User: How can a small helical binder grip a surface that mixes hydrophobic side chains, charges and exposed backbone, much of it in loops? The target is the bacterial NGG1p interacting factor NIF3, possibly a single domain of it.

Target: METQNVKLVIYVPLTHADNIRKALGEAGAGKLGNYDFCSFSSRGIGRFRGNEKSNPTIGKRGKIASVEEEKIETIVPRKILKQVIEKAKAVHPYEEMAFDVYAVEDM

Starting binder, 91 residues: GLSKEEKKKIVKEAIEEAKEKIKEKVKEIRKKEYKNEDELFNAFVNAYIAVVGDVKTFLAKYNFKDEVKIVKKFIKEKLQEEYDKELKKLQ

Backbone model:
Amino acid sequence: METQNVKLVIYVPLTHADNIRKALGEAGAGKLGNYDFCSFSSRGIGRFRGNEKSNPTIGKRGKIASVEEEKIETIVPRKILKQVIEKAKAVHPYEEMAFDVYAVEDM
Amino acid sequence: GLSKEEKKKIVKEAIEEAKEKIKEKVKEIRKKEYKNEDELFNAFVNAYIAVVGDVKTFLAKYNFKDEVKIVKKFIKEKLQEEYDKELKKLQ
């Protein structure tokens, strides 16, 4: 029993990574001992191609876009996970926020 | 809560800010030379993402959702116009 944490991973354009970190921390993610707003980030290149059903950015060429992104990782209590995800989505520049949730062992 | 008039004023402000950011992004794009359409396309996709992200962050404090769609449509239309102009220069 307890407040089980999960690992939340979000991919966000580099230009708005700070906005995501702020939203995550304000919603209660990233608490570790006497610290809050904790996260880890790595940089990479996000690639995607929209289809005709997406809200296309520019034209509908079916072209691959490349965007510099951060992969932001943080811990989140499961009971607030939905709220945390919704807060992040609200400031995320994409129509669909790429994210994953992983169970973590309680050691 | 916010009145209908107050909401329209905030959306108008977001559109004006988006206009200025679009002008800045297009100016930066015009300073560069592009080898092909894919590089130009990528530059405009990145511009769209940056402007939309700023607008969503601004409007998020008002919990606006339908209003975000209005401003996104404006941004898309403006950047599409500029993309088409620059694409013709490559061709």
């Amino acid at each position: 029993m307890e407040t089980q944490n999960v690992k939340l991973v979000i991919y966000v354009p580099l230009t708005h990574a700070d906005n995501i970190r702020k939203a995550l921390g304000e919603a209660g993610a990233g608490k570790l001992g006497n610290y809050d707003f904790c996260s880890f980030s790595s940089r990479g290149i996000g690639r995607f191609r929209g289809n005709e059903k997406s809200n296309p950015t520019i034209g509908k060429r079916g072209k691959i876009a490349s965007v510099e992104e951060e992969k932001i990782e943080t811990i989140v209590p499961r009971k607030i996970l939905k709220q945390v995800i919704e807060k992040a989505k609200a400031v995320h520049p994409y129509e669909e926020m790429a994210f994953d949730v992983y169970a973590v062992e309680d050691m | 809560g916010l009145s209908k008039e107050e909401k329209k004023k905030i959306v108008k402000e977001a559109i004006e800010e988006a206009k200025e950011k679009i002008k800045e992004k297009v100016k930066e794009i015009r300073k560069k030379e592009y080898k092909n359409e894919d590089e130009l396309f990528n530059a405009f996709v990145n511009a769209y993402i940056a402007v939309v992200g700023d607008v969503k962050t601004f409007l998020a404090k008002y919990n606006f959702k339908d209003e975000v769609k209005i401003v996104k449509k404006f941004i898309k239309e403006k950047l599409q116009e500029e993309y088409d102009k620059e694409l013709k220069k490559l061709q």

Expert: It has to cover the nonpolar patches while finding partners for any polar groups it buries. Here the binder's second helix supplies most contacts, assisted by the third. All structures and outcomes that follow are model predictions, untested by experiment. Each variant is compared with the template, the best design so far.

User: What does Q80A do?

Expert: Predicted binding is essentially unchanged, so the template stays. On the binder's third helix, Q80 touches target I58 and hydrogen-bonds to the backbone of target G59. Alanine only grazes I58, suggesting that these contacts add little.

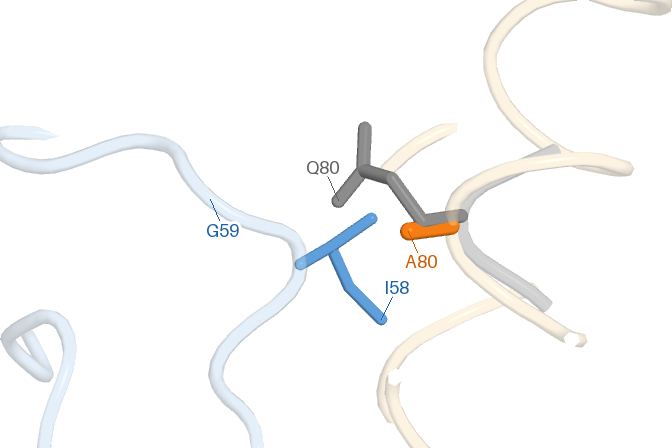
Q80A beside target I58 and G59, with the old side chain gray, the new one orange and target residues blue. These views use one predicted model apiece and draw its polar contacts as dashes; the description keeps to bonds found in a majority of the models.

User: And G53L/T57S?

Expert: The pair is predicted to weaken binding greatly and is dropped. On the second helix, G53 lies near target H16 and P93, while T57 hydrogen-bonds to target N19. The variant has no reliable modelled placement, so crowding by leucine is only a guess.

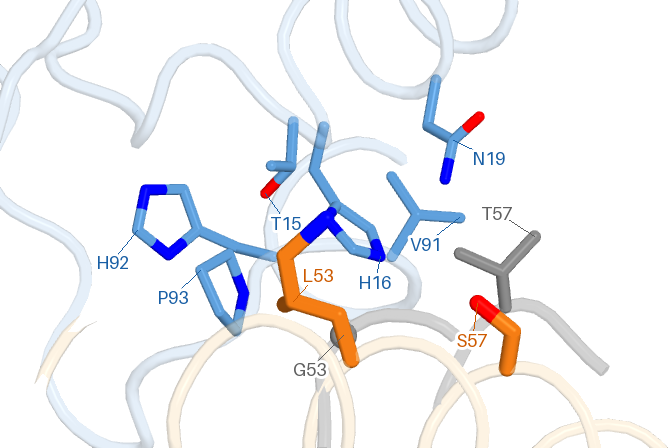
G53L/T57S with target H16, N19 and P93.

User: What about N46L/K72R?

Expert: This is predicted to strengthen binding and becomes the template. On the second helix, L46 trades a hydrogen bond to target S66's backbone for hydrophobic contact with target V67. On the third, lysine only brushes target N55 and E95, whereas R72 rests against E95 and hydrogen-bonds to target P93's backbone. Either edit could be responsible.

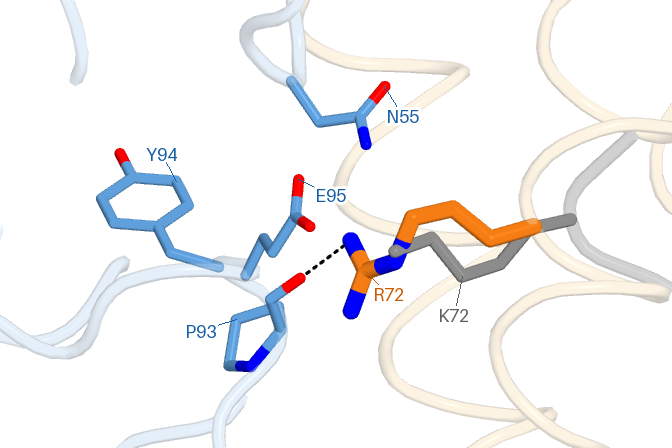
K72R with target N55, P93 and E95.

User: How does I49S fare?

Expert: Predicted binding weakens sharply, and I49 stays. This second-helix isoleucine nestles among target P13, V67, P93 and Y94. Small, polar serine probably cannot fill that hydrophobic patch, though no dependable structure emerges to show it.

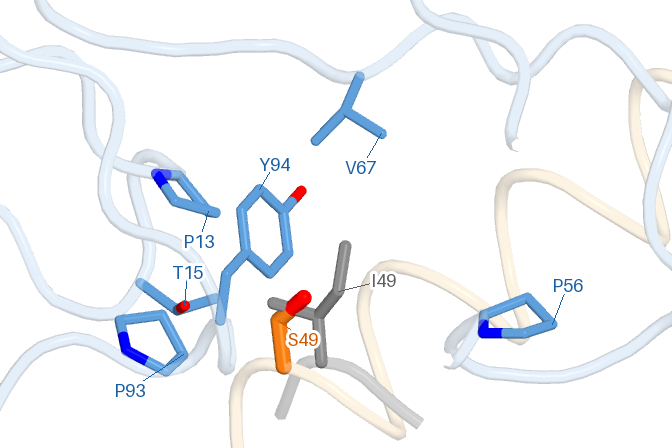
I49S amid target P13, V67, P93 and Y94.

User: What happens with L79M/Y83R?

Expert: They are predicted to weaken binding and are set aside. Both sit on the third helix, where residue 79 skims target I58 either way. R83 replaces tyrosine's packing against I58 with a hydrogen bond to its backbone, perhaps a poor exchange. Binder E37 also loses its salt bridge to target K63, and binder F41 leaves target A65.

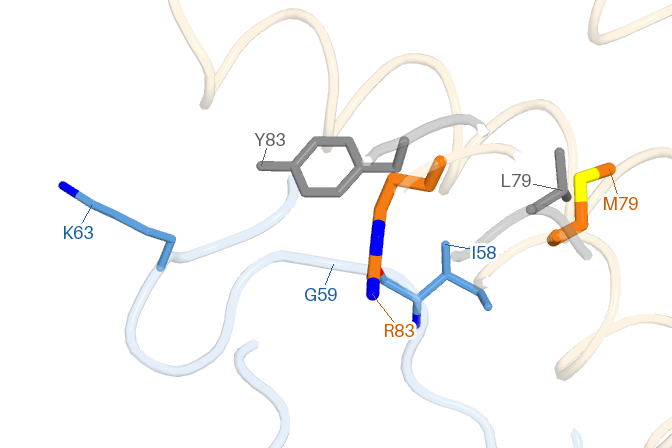
L79M/Y83R near target I58, G59 and K63.

User: And L46I/K56A?

Expert: Weaker binding is predicted, so neither is kept. I46 gives up target V67 and hardly reaches target S66. On the second helix, K56 hydrogen-bonds to the backbone of target K89, H92 and Y94, which alanine cannot do. Both losses plausibly matter.

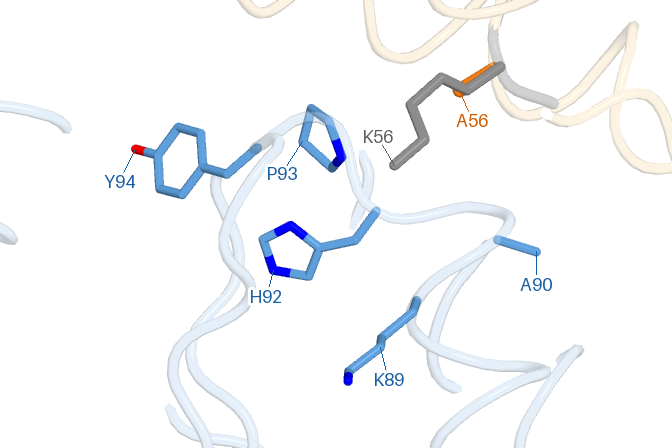
K56A facing target K89, H92 and Y94.

User: What does G53F/L79V give?

Expert: A large predicted weakening, which leaves the template in place. F53 presses against target H16, V91 and P93, and V79 meets target I58. However, binder D54 loses its hydrogen bonds to H16, and binder I49 leaves target V67. The ring may be wedging established contacts apart.

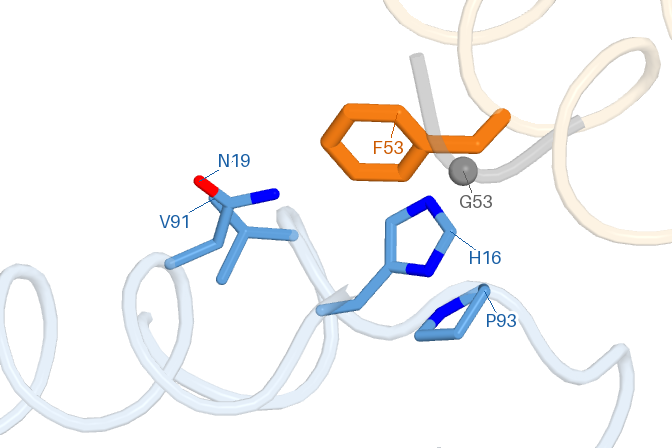
G53F with target H16, V91 and P93.

User: How about Y48F/R72K?

Expert: This variant is predicted to weaken binding and is discarded. Without its hydroxyl, the ring at second-helix position 48 shifts from target P56 to target T57. Restoring lysine at 72 removes the hydrogen bond to target P93's backbone. That fits a useful role for arginine without isolating it.

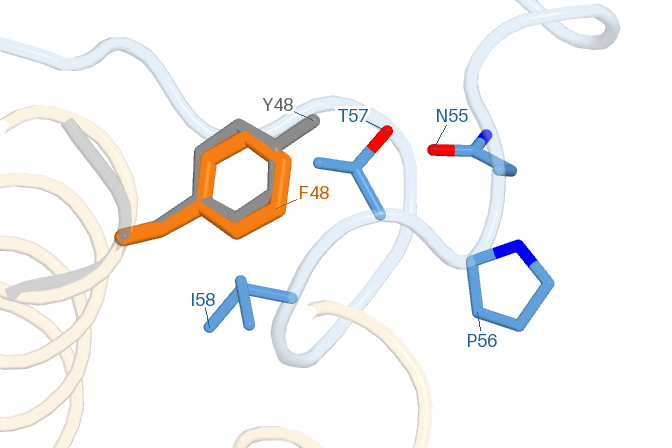
Y48F near target P56, T57 and I58.

User: And E37Y/G53L?

Expert: Predicted binding becomes far weaker, and the pair is rejected. No trustworthy complex emerges, but tyrosine lacks the charge that pairs second-helix E37 with target K63. Every variant that enlarges binder G53 fares badly, suggesting limited room, although each carries another edit.

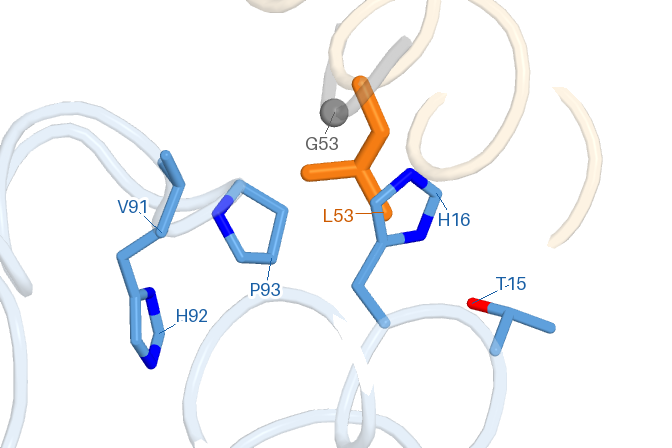
G53L near target H16, V91 and P93.

User: What comes of D38W/A50K?

Expert: Together they are predicted to strengthen binding, and both enter the template. On the second helix, W38 gives up a salt bridge to target K63, instead lying against target S66 and hydrogen-bonding to target I64's backbone. K50 reaches target T15, where alanine only grazed target H16. Both larger side chains may help by covering more surface.

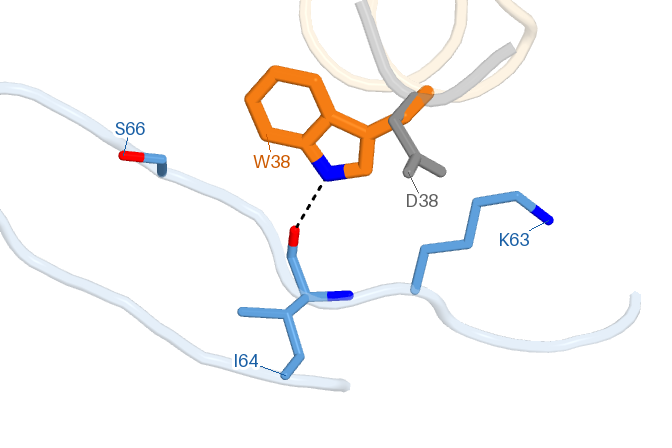
D38W with target K63, I64 and S66.

User: What about F41M?

Expert: Methionine is predicted to weaken binding, so F41 remains. Its second-helix ring spans target I58, K63 and A65, whereas methionine retains only K63. The salt bridge from binder E37 also disappears. A broad, rigid ring seems to suit this spot better than a flexible chain.

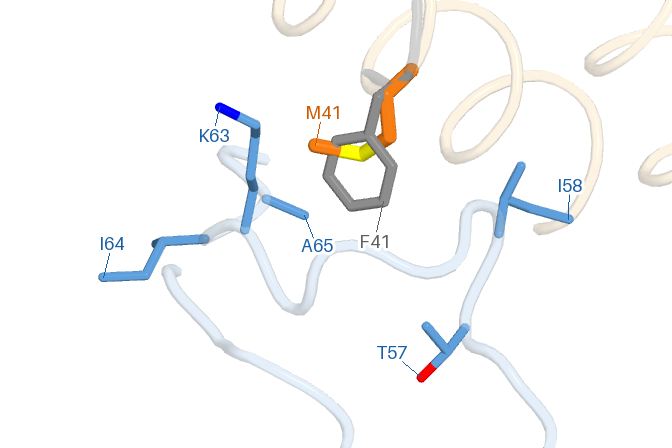
F41M among target I58, K63 and A65.

User: And N42V/I49V?

Expert: They are predicted to weaken binding severely and are not adopted. Valine cannot reproduce the hydrogen bond from second-helix N42 to target S66's backbone, and at 49 it offers less bulk to the hydrophobic patch. With no credible bound structure, both explanations are tentative.

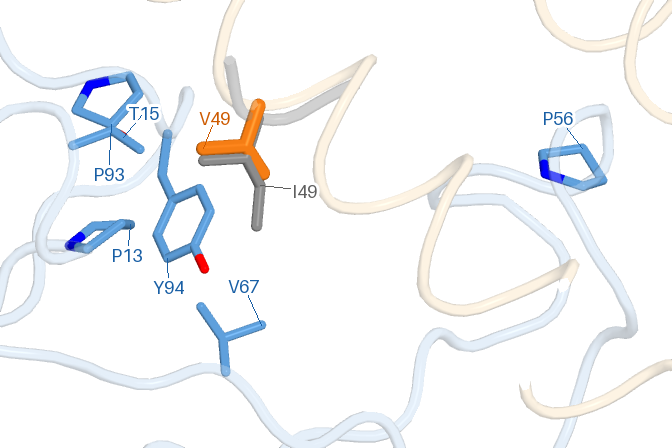
I49V amid target P13, V67, P93 and Y94.

User: What does K27E do?

Expert: It makes no appreciable difference to predicted binding, and the template stands. Neither residue at this first-helix position keeps contact with the target, which probably explains why reversing the charge is tolerated.

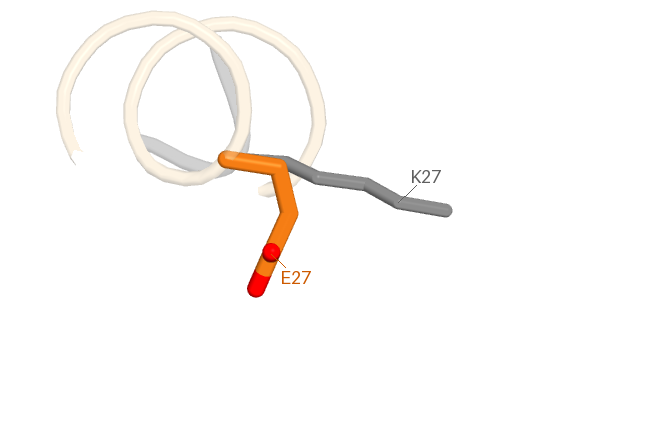
K27E, with no target residue near enough to be drawn.

User: How does T57V fare?

Expert: Stronger binding is predicted, and V57 joins the template. Replacing threonine's hydroxyl with a methyl removes the hydrogen bond to target N19, but valine sits against both N19 and target V91. At nearly the same size, nonpolar packing appears to be worth more here.

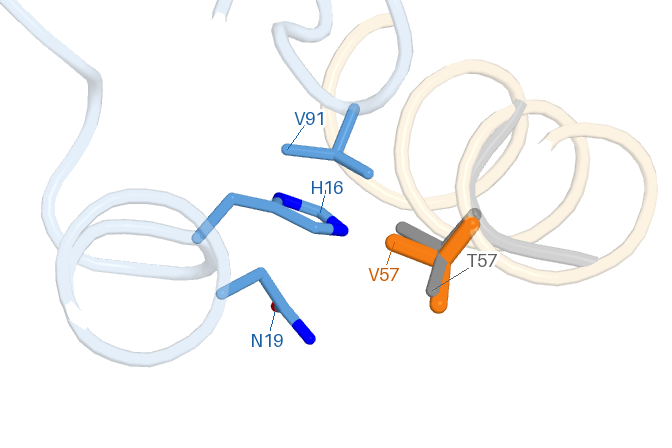
T57V with target H16, N19 and V91.

User: And E37A/K56I?

Expert: The combination is predicted to weaken binding and is left behind. A37 loses the salt bridge to target K63. I56 touches target V91 but cannot hydrogen-bond to the backbone of target K89 and H92. Binder V57 and A60 also lose contact with target V91 and A90, respectively.

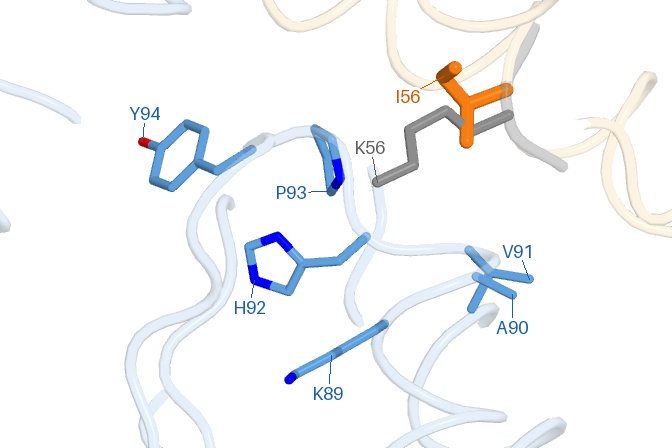
K56I near target K89, V91 and H92.

User: What about F41Y/N42D?

Expert: Predicted binding weakens, so the template holds. Y41 keeps phenylalanine's partners, but D42 loses the hydrogen bond to target S66's backbone, perhaps because aspartate cannot donate one. Binder W38 also comes away from target I64 and S66.

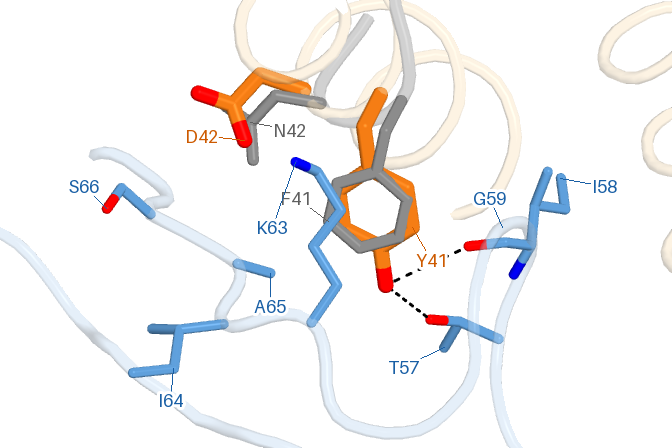
F41Y/N42D with target I58, K63, A65 and S66.

User: And F41Y/A60L?

Expert: This pair is predicted to weaken binding substantially and is not kept. Y41 gains a hydrogen bond to target K63's backbone but leaves target A65. Second-helix L60 touches target A90, as alanine does. Binder R72, K76 and Y83 lose contacts with target P93, P56 and G59, respectively, hinting at a shifted fit. The contacts do not reveal which edit is responsible.

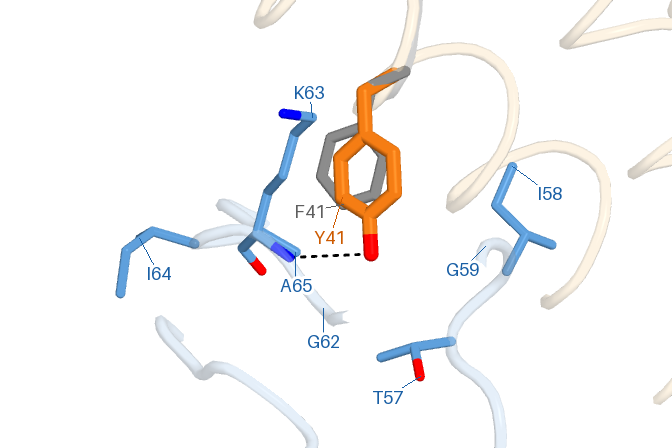
F41Y with target I58, K63 and A65.

User: Which design comes out best, and what does this target want?

Expert: The best carries D38W/N46L/A50K/T57V/K72R. It is predicted to bind far more strongly than the start, with a confidently modelled interface.

Final binder: GLSKEEKKKIVKEAIEEAKEKIKEKVKEIRKKEYKNEWELFNAFVLAYIKVVGDVKVFLAKYNFKDEVKIVRKFIKEKLQEEYDKELKKLQ

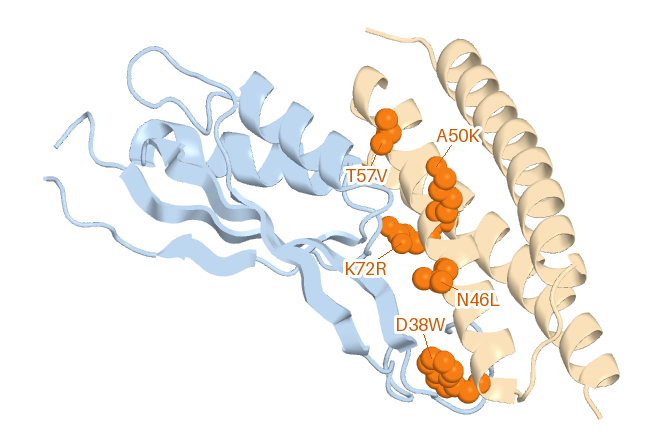
The final complex, with the target pale blue, the binder pale orange and side chains that differ from the start as orange spheres.

The predictions favor a hydrophobic face on the binder's second helix. Single edits give the clearest support: isoleucine at 49 among target P13, V67, P93 and Y94, phenylalanine at 41 across target I58, K63 and A65, and valine at 57 beside target V91.

Paired edits suggest surrounding that face with hydrogen-bond donors for the target's exposed backbone, namely binder W38, N42, K56 and R72. They also favor keeping binder L46 against target V67, binder K50 against target T15, and binder E37 opposite target K63. Binder positions 27 and 80 look more tolerant.

The predictions argue against shrinking binder I49, stripping away those donors, or adding bulk at binder G53 and possibly A60. A new contact seems to help only when it spares the important ones around it.